# Reading a nanobody interface on a Sphingomonas MPN domain protein

The starting design is a nanobody that lays its CDR3 loop along an MPN domain-containing protein from Sphingomonas, while CDR1 and CDR2 rest against a helix near the target's N-terminus. All structures and binding outcomes here come from computation, and none has been measured.

Target sequence: MIDPLMIGLFAPISRAATEVAAFAYLDAGGRLLALRHVPSGEALRVEVPIRTIAGDALAFGADLVVMAHNHPSGDAEPSRDDLMATRRIATALEALGIRLVDHLVLAGDAVTSLRARGLI

Starting nanobody: DVQLVESGGGSVQAGGSLRLSCAASGKTSSIKVIGWFRQAPGKEREGVAAGRWDGGSIYYADSVKGRFTVSLDNAENTVYLQMNSLKPEDTALYYCAALKTIVLNTGDPEEYDYWGQGTQVTVSS

Modelled complex:
Amino acid sequence: MIDPLMIGLFAPISRAATEVAAFAYLDAGGRLLALRHVPSGEALRVEVPIRTIAGDALAFGADLVVMAHNHPSGDAEPSRDDLMATRRIATALEALGIRLVDHLVLAGDAVTSLRARGLI
Amino acid sequence: DVQLVESGGGSVQAGGSLRLSCAASGKTSSIKVIGWFRQAPGKEREGVAAGRWDGGSIYYADSVKGRFTVSLDNAENTVYLQMNSLKPEDTALYYCAALKTIVLNTGDPEEYDYWGQGTQVTVSS
Repeated sequence: MIDPLMIGLFAPISRAATEVAAFAYLDAGGRLLALRHVPSGEALRVEVPIRTIAGDALAFGADLVVMAHNHPSGDAEPSRDDLMATRRIATALEALGIRLVDHLVLAGDAVTSLRARGLI
Repeated sequence: DVQLVESGGGSVQAGGSLRLSCAASGKTSSIKVIGWFRQAPGKEREGVAAGRWDGGSIYYADSVKGRFTVSLDNAENTVYLQMNSLKPEDTALYYCAALKTIVLNTGDPEEYDYWGQGTQVTVSS
């Protein structure tokens, strides 16, 4: 399970009125290199900005990535689109030698870890 | 550079309370996380609690949840560990430590950049 302080890094998006995704780029030792925010509503449902994510990961020298996004609805359950987007992102990063550690779904105070659910 | 100095250790009967202080000096603006660790004789150093320097999330080990409280006074560059309902198993050298970045595992002592000298806490039955 992801450390609570790492989860807290994503707290600013948990109550956003629209879907926002955030990506924490980490080195091999798990130390934070950068945090990026991306408007996710249409990207997670229509086109995942994999080129941007992969490009950022390489530019920062990341070996590990933790991603999160919020559900303004208040329901932290991952959607089918969330699962599809996560698998595509993880596959692209893996091809570059970069591991997607987890994807957190945030809804208010609720947090769902896709890794803990066995979904990635 | 960051320097950390712990104080407030001592001896207490089981059920008692102590408050530890960790005074930070030097380039304290570089601190992102303060952690509390302890090492009992013959045991590995273990994470007790950790908090973000900006006053955000606080983590507690299961063994101390509900009994220990971390508080931060950024104006005084000091972190406190309030220890209540102390048990003999809490006997240890207690250390504060600082991180210059957020990490995946704040309970891993090998991640921390700066360490204090430690202060002894002894809890008798």

Numbering runs sequentially along each chain, without an antibody scheme. In CDR3, Ile102 and Leu104 form backbone hydrogen bonds with target Leu32 and Gly30, and their side chains meet a hydrophobic patch around target Met6. Binder Thr106 hydrogen-bonds to target Asp3, while binder Thr101, Val103, Glu111 and Asp113 gather around target Arg31.

On the target's helix, Leu5 touches Val33 of CDR1 and Arg52 and Ser57 of CDR2, and Pro4 lies against binder Tyr59. Every mutation below is in the nanobody, and each candidate is compared with the current lead, the best design so far.

## 1. What happens with tryptophan in place of Gly51 and histidine in place of Thr106?

Predicted affinity is far lower. Gly51 only grazes target Leu5, whereas Thr106 hydrogen-bonds to target Asp3 and leans on Leu5. The candidate cannot be placed reliably on the target, so its contacts are unknown. Tryptophan may crowd CDR2, histidine may disrupt the bonds to Asp3, or both.

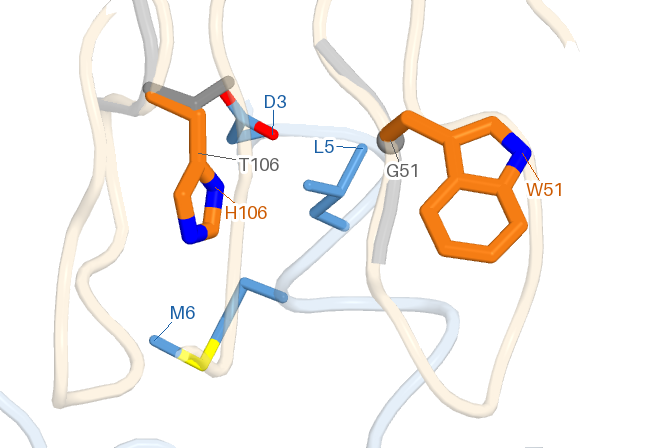
Trp51 and His106 are laid onto the lead's pose near target Asp3, Leu5 and Met6, with old side chains gray, new ones orange and target residues blue. Throughout, dashed lines are the polar contacts of just the one model drawn; the description keeps to bonds found in a majority of the models.

## 2. How about histidine in place of Arg52 and tryptophan in place of Ile102?

This pair lowers predicted affinity. In the lead, Arg52 touches target Leu5, and Ile102 nestles among target Met6, Leu9 and Leu32. No dependable pose emerges for the candidate. Tryptophan could be too bulky for that patch, but its effect cannot be separated from the histidine's.

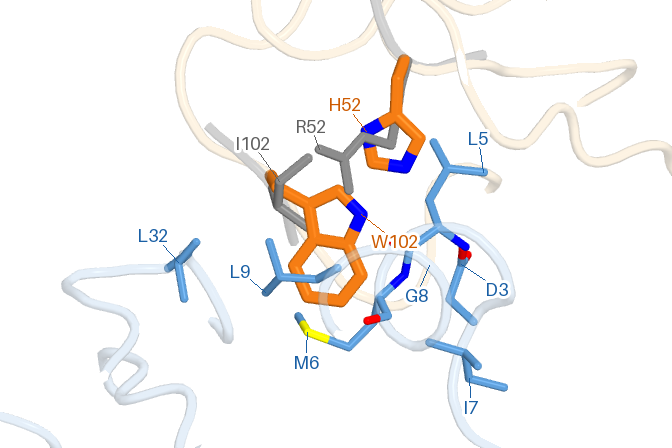
His52 and Trp102 are overlaid on the lead's pose beside target Leu5, Met6, Leu9 and Leu32.

## 3. What do aspartate in place of Leu99 and arginine in place of Leu104 do?

They leave predicted affinity much lower. Leu99 in CDR3 hardly reaches target Arg31, but Leu104 sits against target Met6, Leu26 and Gly30. The new arrangement is uncertain. Forcing a charge onto that greasy surface is a plausible cost, though Asp99 might also unsettle the loop.

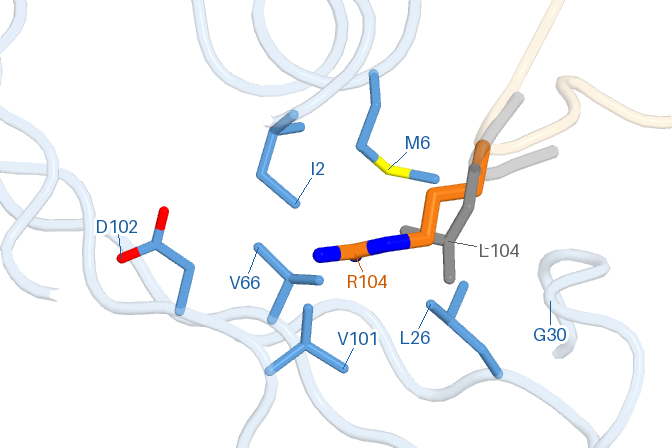
Arg104 is superimposed on the lead's pose among target Met6, Leu26, Gly30 and Val101.

## 4. Does lysine in place of Arg52 matter?

It does: predicted affinity is lower. Arginine lies against target Leu5, and the lysine version has no trustworthy placement. Both side chains are long and positively charged, and the contacts do not explain the gap between them.

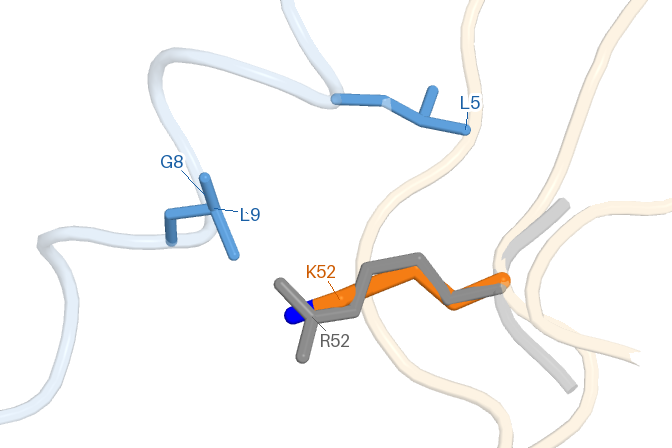
Lysine replaces Arg52 near target Leu5, Gly8 and Leu9.

## 5. What about tyrosine in place of Gly51?

The candidate has far lower predicted affinity, and the starting design remains the current lead. Glycine scarcely meets target Leu5, and with tyrosine the binding geometry is unresolved. This time the aromatic mutation stands alone, suggesting that position 51 has little spare room or needs glycine's backbone flexibility.

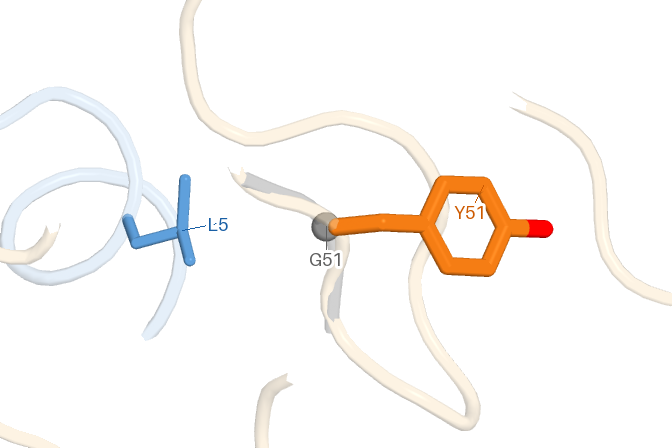
Tyr51 is laid onto the lead's pose next to target Leu5.

## 6. And alanine in place of Arg52?

Predicted affinity is far higher, making this the current lead. Alanine touches target Leu5 just as arginine does. Its methyl group probably supplies the useful nonpolar contact without having to fit a long, charged side chain beside a hydrophobic helix. That reading also fits lysine's poor showing.

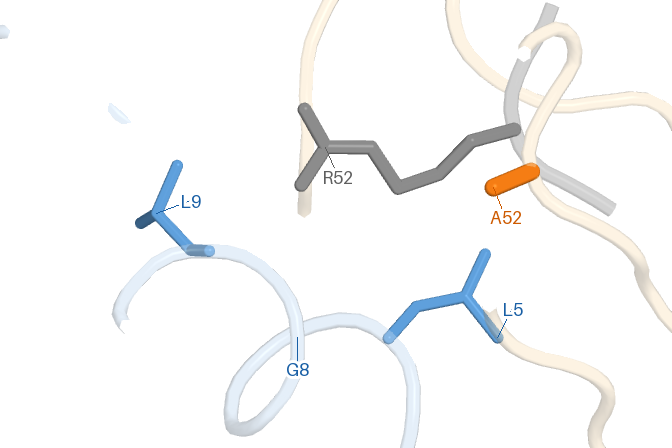
Alanine replaces Arg52 beside target Leu5, Gly8 and Leu9.

## 7. What follows from lysine in place of Ala52 and threonine in place of Ile58?

Predicted affinity drops steeply. Ala52 rests on target Leu5, while Ile58 in CDR2 only brushes target Pro4 and Leu5. The candidate's own contacts cannot be assigned. Lysine is the likelier culprit given candidate 4, although this pair alone cannot clear threonine.

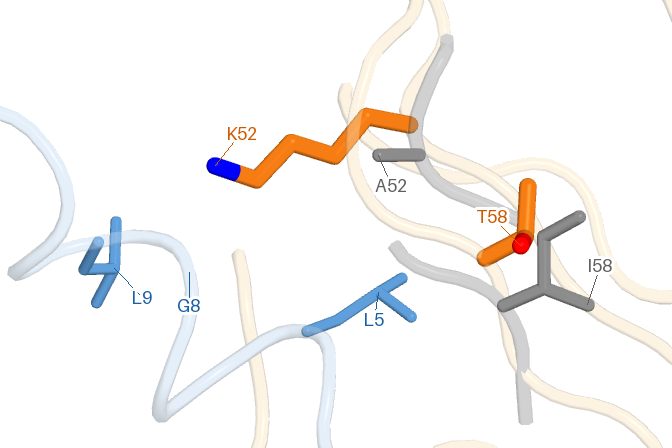
The Lys52 and Thr58 mutations appear with target Leu5, Gly8 and Leu9.

## 8. How do threonine in place of Ile58 and serine in place of Thr106 fare?

Together they give higher predicted affinity, and both join Ala52 in the current lead. Position 58 stays at the fringe of target Pro4 and Leu5. Serine preserves the backbone and side-chain hydrogen bonds to target Asp3 while giving up threonine's packing against Asp3 and Leu5. The hydroxyl therefore seems more useful than the methyl, but either mutation could account for the gain.

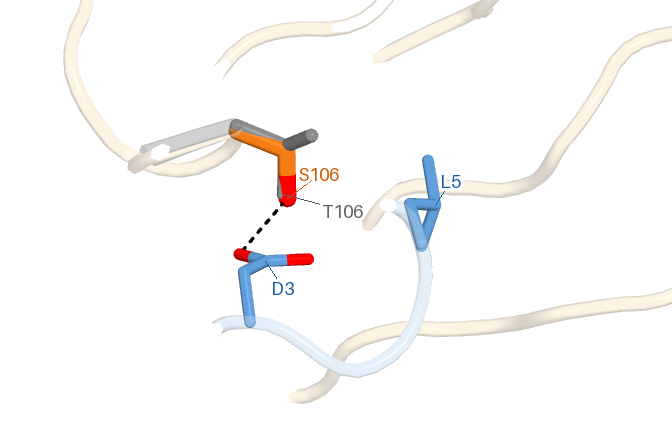
Serine replaces Thr106 next to target Asp3 and Leu5.

## 9. What comes of threonine in place of Glu110 and leucine in place of Glu111?

Predicted affinity is higher, and both CDR3 mutations carry forward. Glu110 has no lasting target contact, and threonine just reaches target Arg31. In the outgoing lead, Glu111 forms a salt bridge with Arg31. Leucine loses that bridge, keeps the backbone hydrogen bond, and settles against target Gly29 and Arg31.

Arginine has a hydrocarbon stem as well as a charged tip, and binder Asp113 still pairs with the charge. Nonpolar packing may thus be worth more here than another acid, though neither mutation is tested alone.

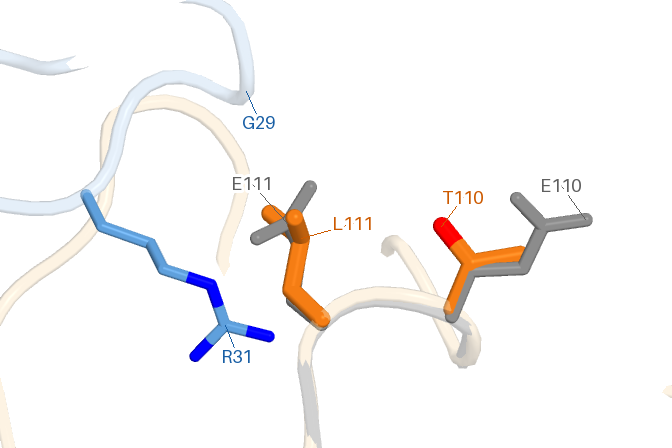
Thr110 and Leu111 are shown with target Gly29 and Arg31.

## 10. Does isoleucine in place of Val103 make a difference?

Yes, it lowers predicted affinity. Both side chains lie against target Arg31, so the contacts offer no clear explanation. Perhaps the extra carbon is awkward in a stretch of CDR3 held close to the target by backbone bonds on either side.

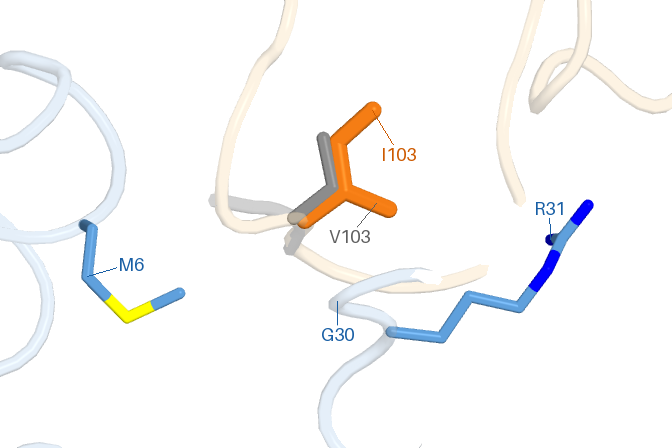
Isoleucine replaces Val103 near target Met6, Gly30 and Arg31.

## 11. What about valine in place of Ile102?

Predicted affinity is about the same, so the current lead keeps isoleucine. There, Ile102 contacts target Met6 and Leu32. Valine retains both, along with the backbone bond to Leu32, and also touches target Leu5 and Leu9. Either branched hydrophobic residue appears to suit the patch, and additional contacts need not mean higher predicted affinity.

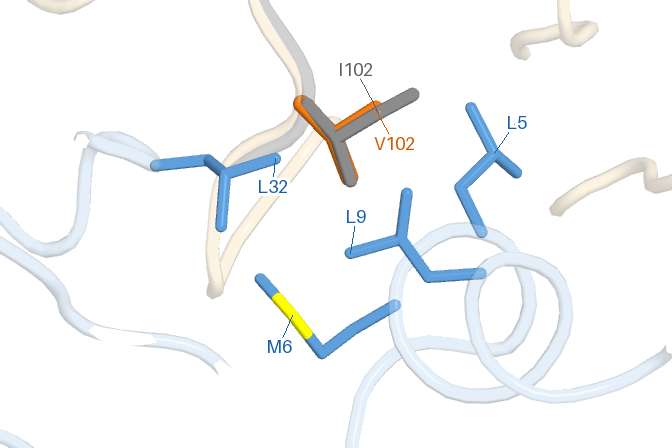
Valine replaces Ile102 among target Leu5, Met6, Leu9 and Leu32.

## 12. What happens with tryptophan in place of Ser57 and aspartate in place of Leu111?

The result is much lower predicted affinity. In the lead, Ser57 meets target Leu5, and Leu111 covers target Gly29 and Arg31. The candidate yields no convincing bound arrangement. Tryptophan may collide with the helix, and aspartate would probably sacrifice leucine's packing, but their shares of the loss are unknown.

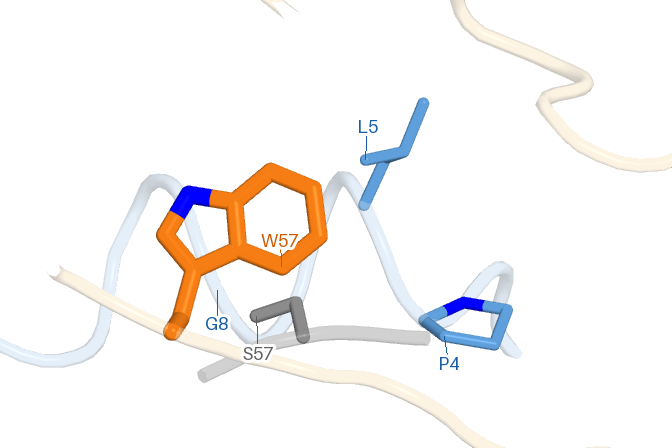
Tryptophan replaces Ser57 beside target Pro4, Leu5 and Gly8.

## 13. How does phenylalanine in place of Tyr59 combine with valine in place of Ile102?

Predicted affinity is essentially unchanged, and neither mutation is kept. Phenylalanine rests on target Pro4 as tyrosine does, suggesting that the ring matters more than its hydroxyl. Val102 holds the backbone bond to target Leu32, while its packing partners become Met6 and Leu9 instead of Met6 and Leu32.

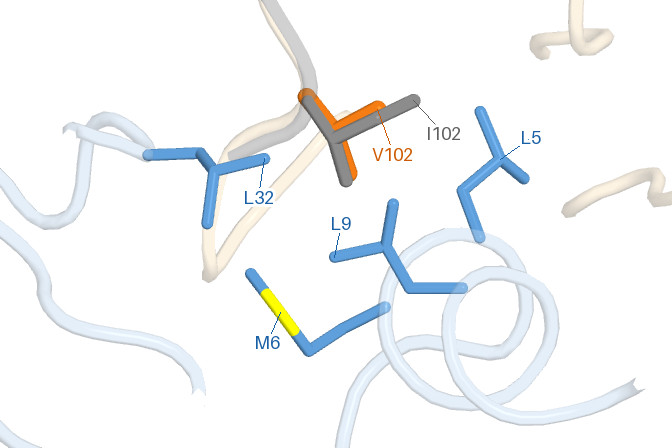
Val102 is drawn with target Leu5, Met6, Leu9 and Leu32.

## 14. What do glycine in place of Ala52 and glutamine in place of Asn105 change?

Predicted affinity stays roughly level, and the current lead stands. By now Ala52 only skims target Leu5, as does glycine. Asparagine and glutamine at CDR3 position 105 are both marginal to target Asp3. This hints that alanine's earlier benefit owes more to removing arginine than to the methyl contact itself.

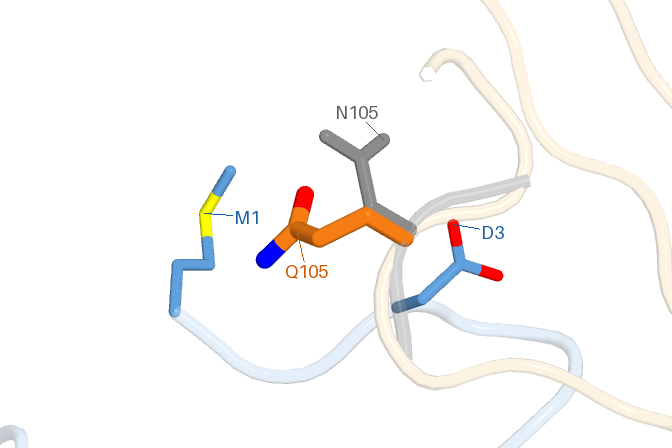
Glutamine replaces Asn105 near target Met1 and Asp3.

## 15. What if valine in place of Ile102 comes with proline in place of Ser106?

This combination has lower predicted affinity. Val102 keeps isoleucine's contacts and adds target Leu9. Proline presses against target Asp3 and Leu5 but loses serine's hydrogen bonds to Asp3, having neither a hydroxyl nor a backbone NH. Elsewhere, binder Val33 leaves Leu5, and binder Tyr59 shifts from target Pro4 to Asp3 and Leu5. Since valine alone is neutral, proline is the probable cause.

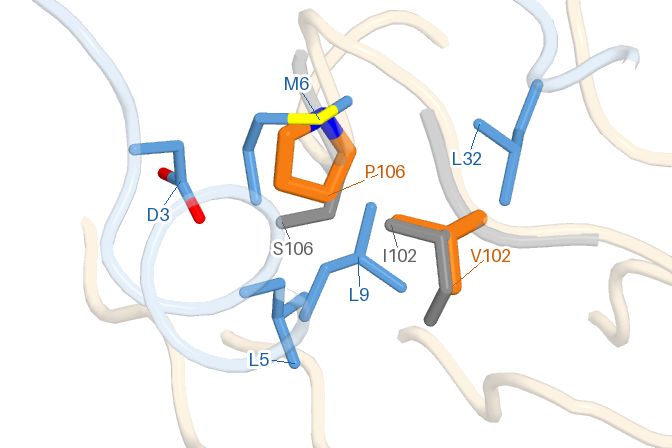
Val102 and Pro106 appear with target Asp3, Leu5, Met6, Leu9 and Leu32.

## 16. How about isoleucine in place of Ser57 and tryptophan in place of Tyr112?

Predicted affinity comes out lower, so neither is adopted. Position 57 trades its contact with target Leu5 for one with Gly8. In CDR3, Tyr112 lightly touches target Arg31, whereas tryptophan makes no persistent contact. Leaving Leu5 may be the cost, or the larger ring may alter the loop's shape.

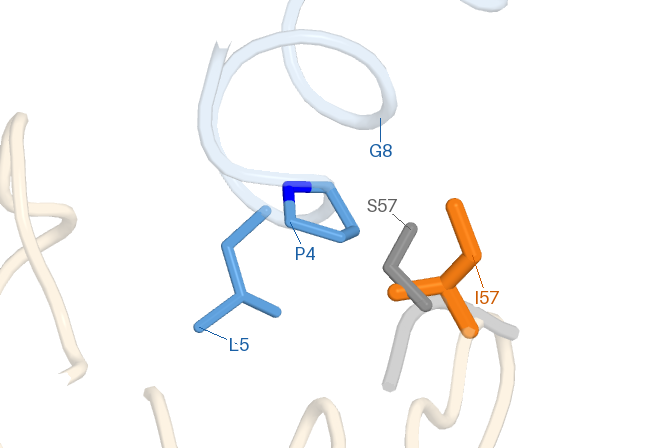
Isoleucine replaces Ser57 near target Pro4, Leu5 and Gly8.

## What this target wants from a binder

The best design overall is candidate 9, carrying Ala52, Thr58, Ser106, Thr110 and Leu111. Its predicted affinity is far higher than the starting design's, and its interface is modelled with confidence.

Final nanobody: DVQLVESGGGSVQAGGSLRLSCAASGKTSSIKVIGWFRQAPGKEREGVAAGAWDGGSTYYADSVKGRFTVSLDNAENTVYLQMNSLKPEDTALYYCAALKTIVLNSGDPTLYDYWGQGTQVTVSS

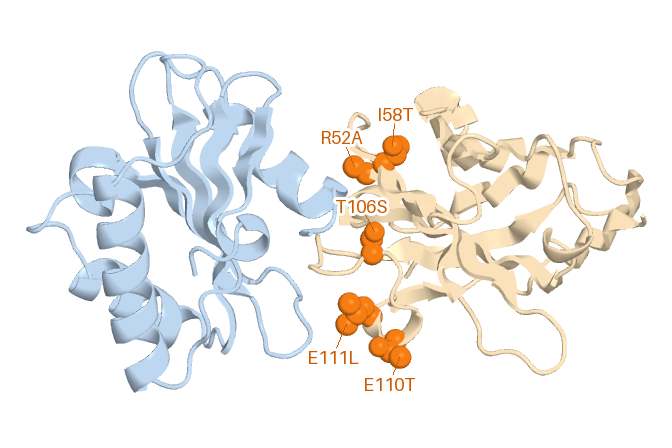
The whole final complex shows the target in pale blue and the nanobody in pale orange, with side chains that differ from the start as orange spheres.

The predictions favor a CDR3 that pairs its backbone with target Gly30 and Leu32 and covers the patch around target Met6 with aliphatic side chains. That means isoleucine or valine at binder position 102 and leucine at 104. Target Arg31 is best served by a mix of packing, from binder Thr101, Val103 and Leu111, and a salt bridge from Asp113. Target Asp3 calls for a small hydrogen-bonding residue such as serine at 106.

Along the target's helix, the favored binder keeps CDR2 positions 51, 52 and 57 small, with Ser57 and CDR1's Val33 against target Leu5 and an aromatic ring at 59 over target Pro4.

The clearest things to avoid, judging by single mutations, are tyrosine at 51, a long positive side chain at 52 and isoleucine at 103. With less certainty, the paired mutations also argue against bulk at 57 or 102, arginine at 104, histidine or proline at 106, and aspartate at 111.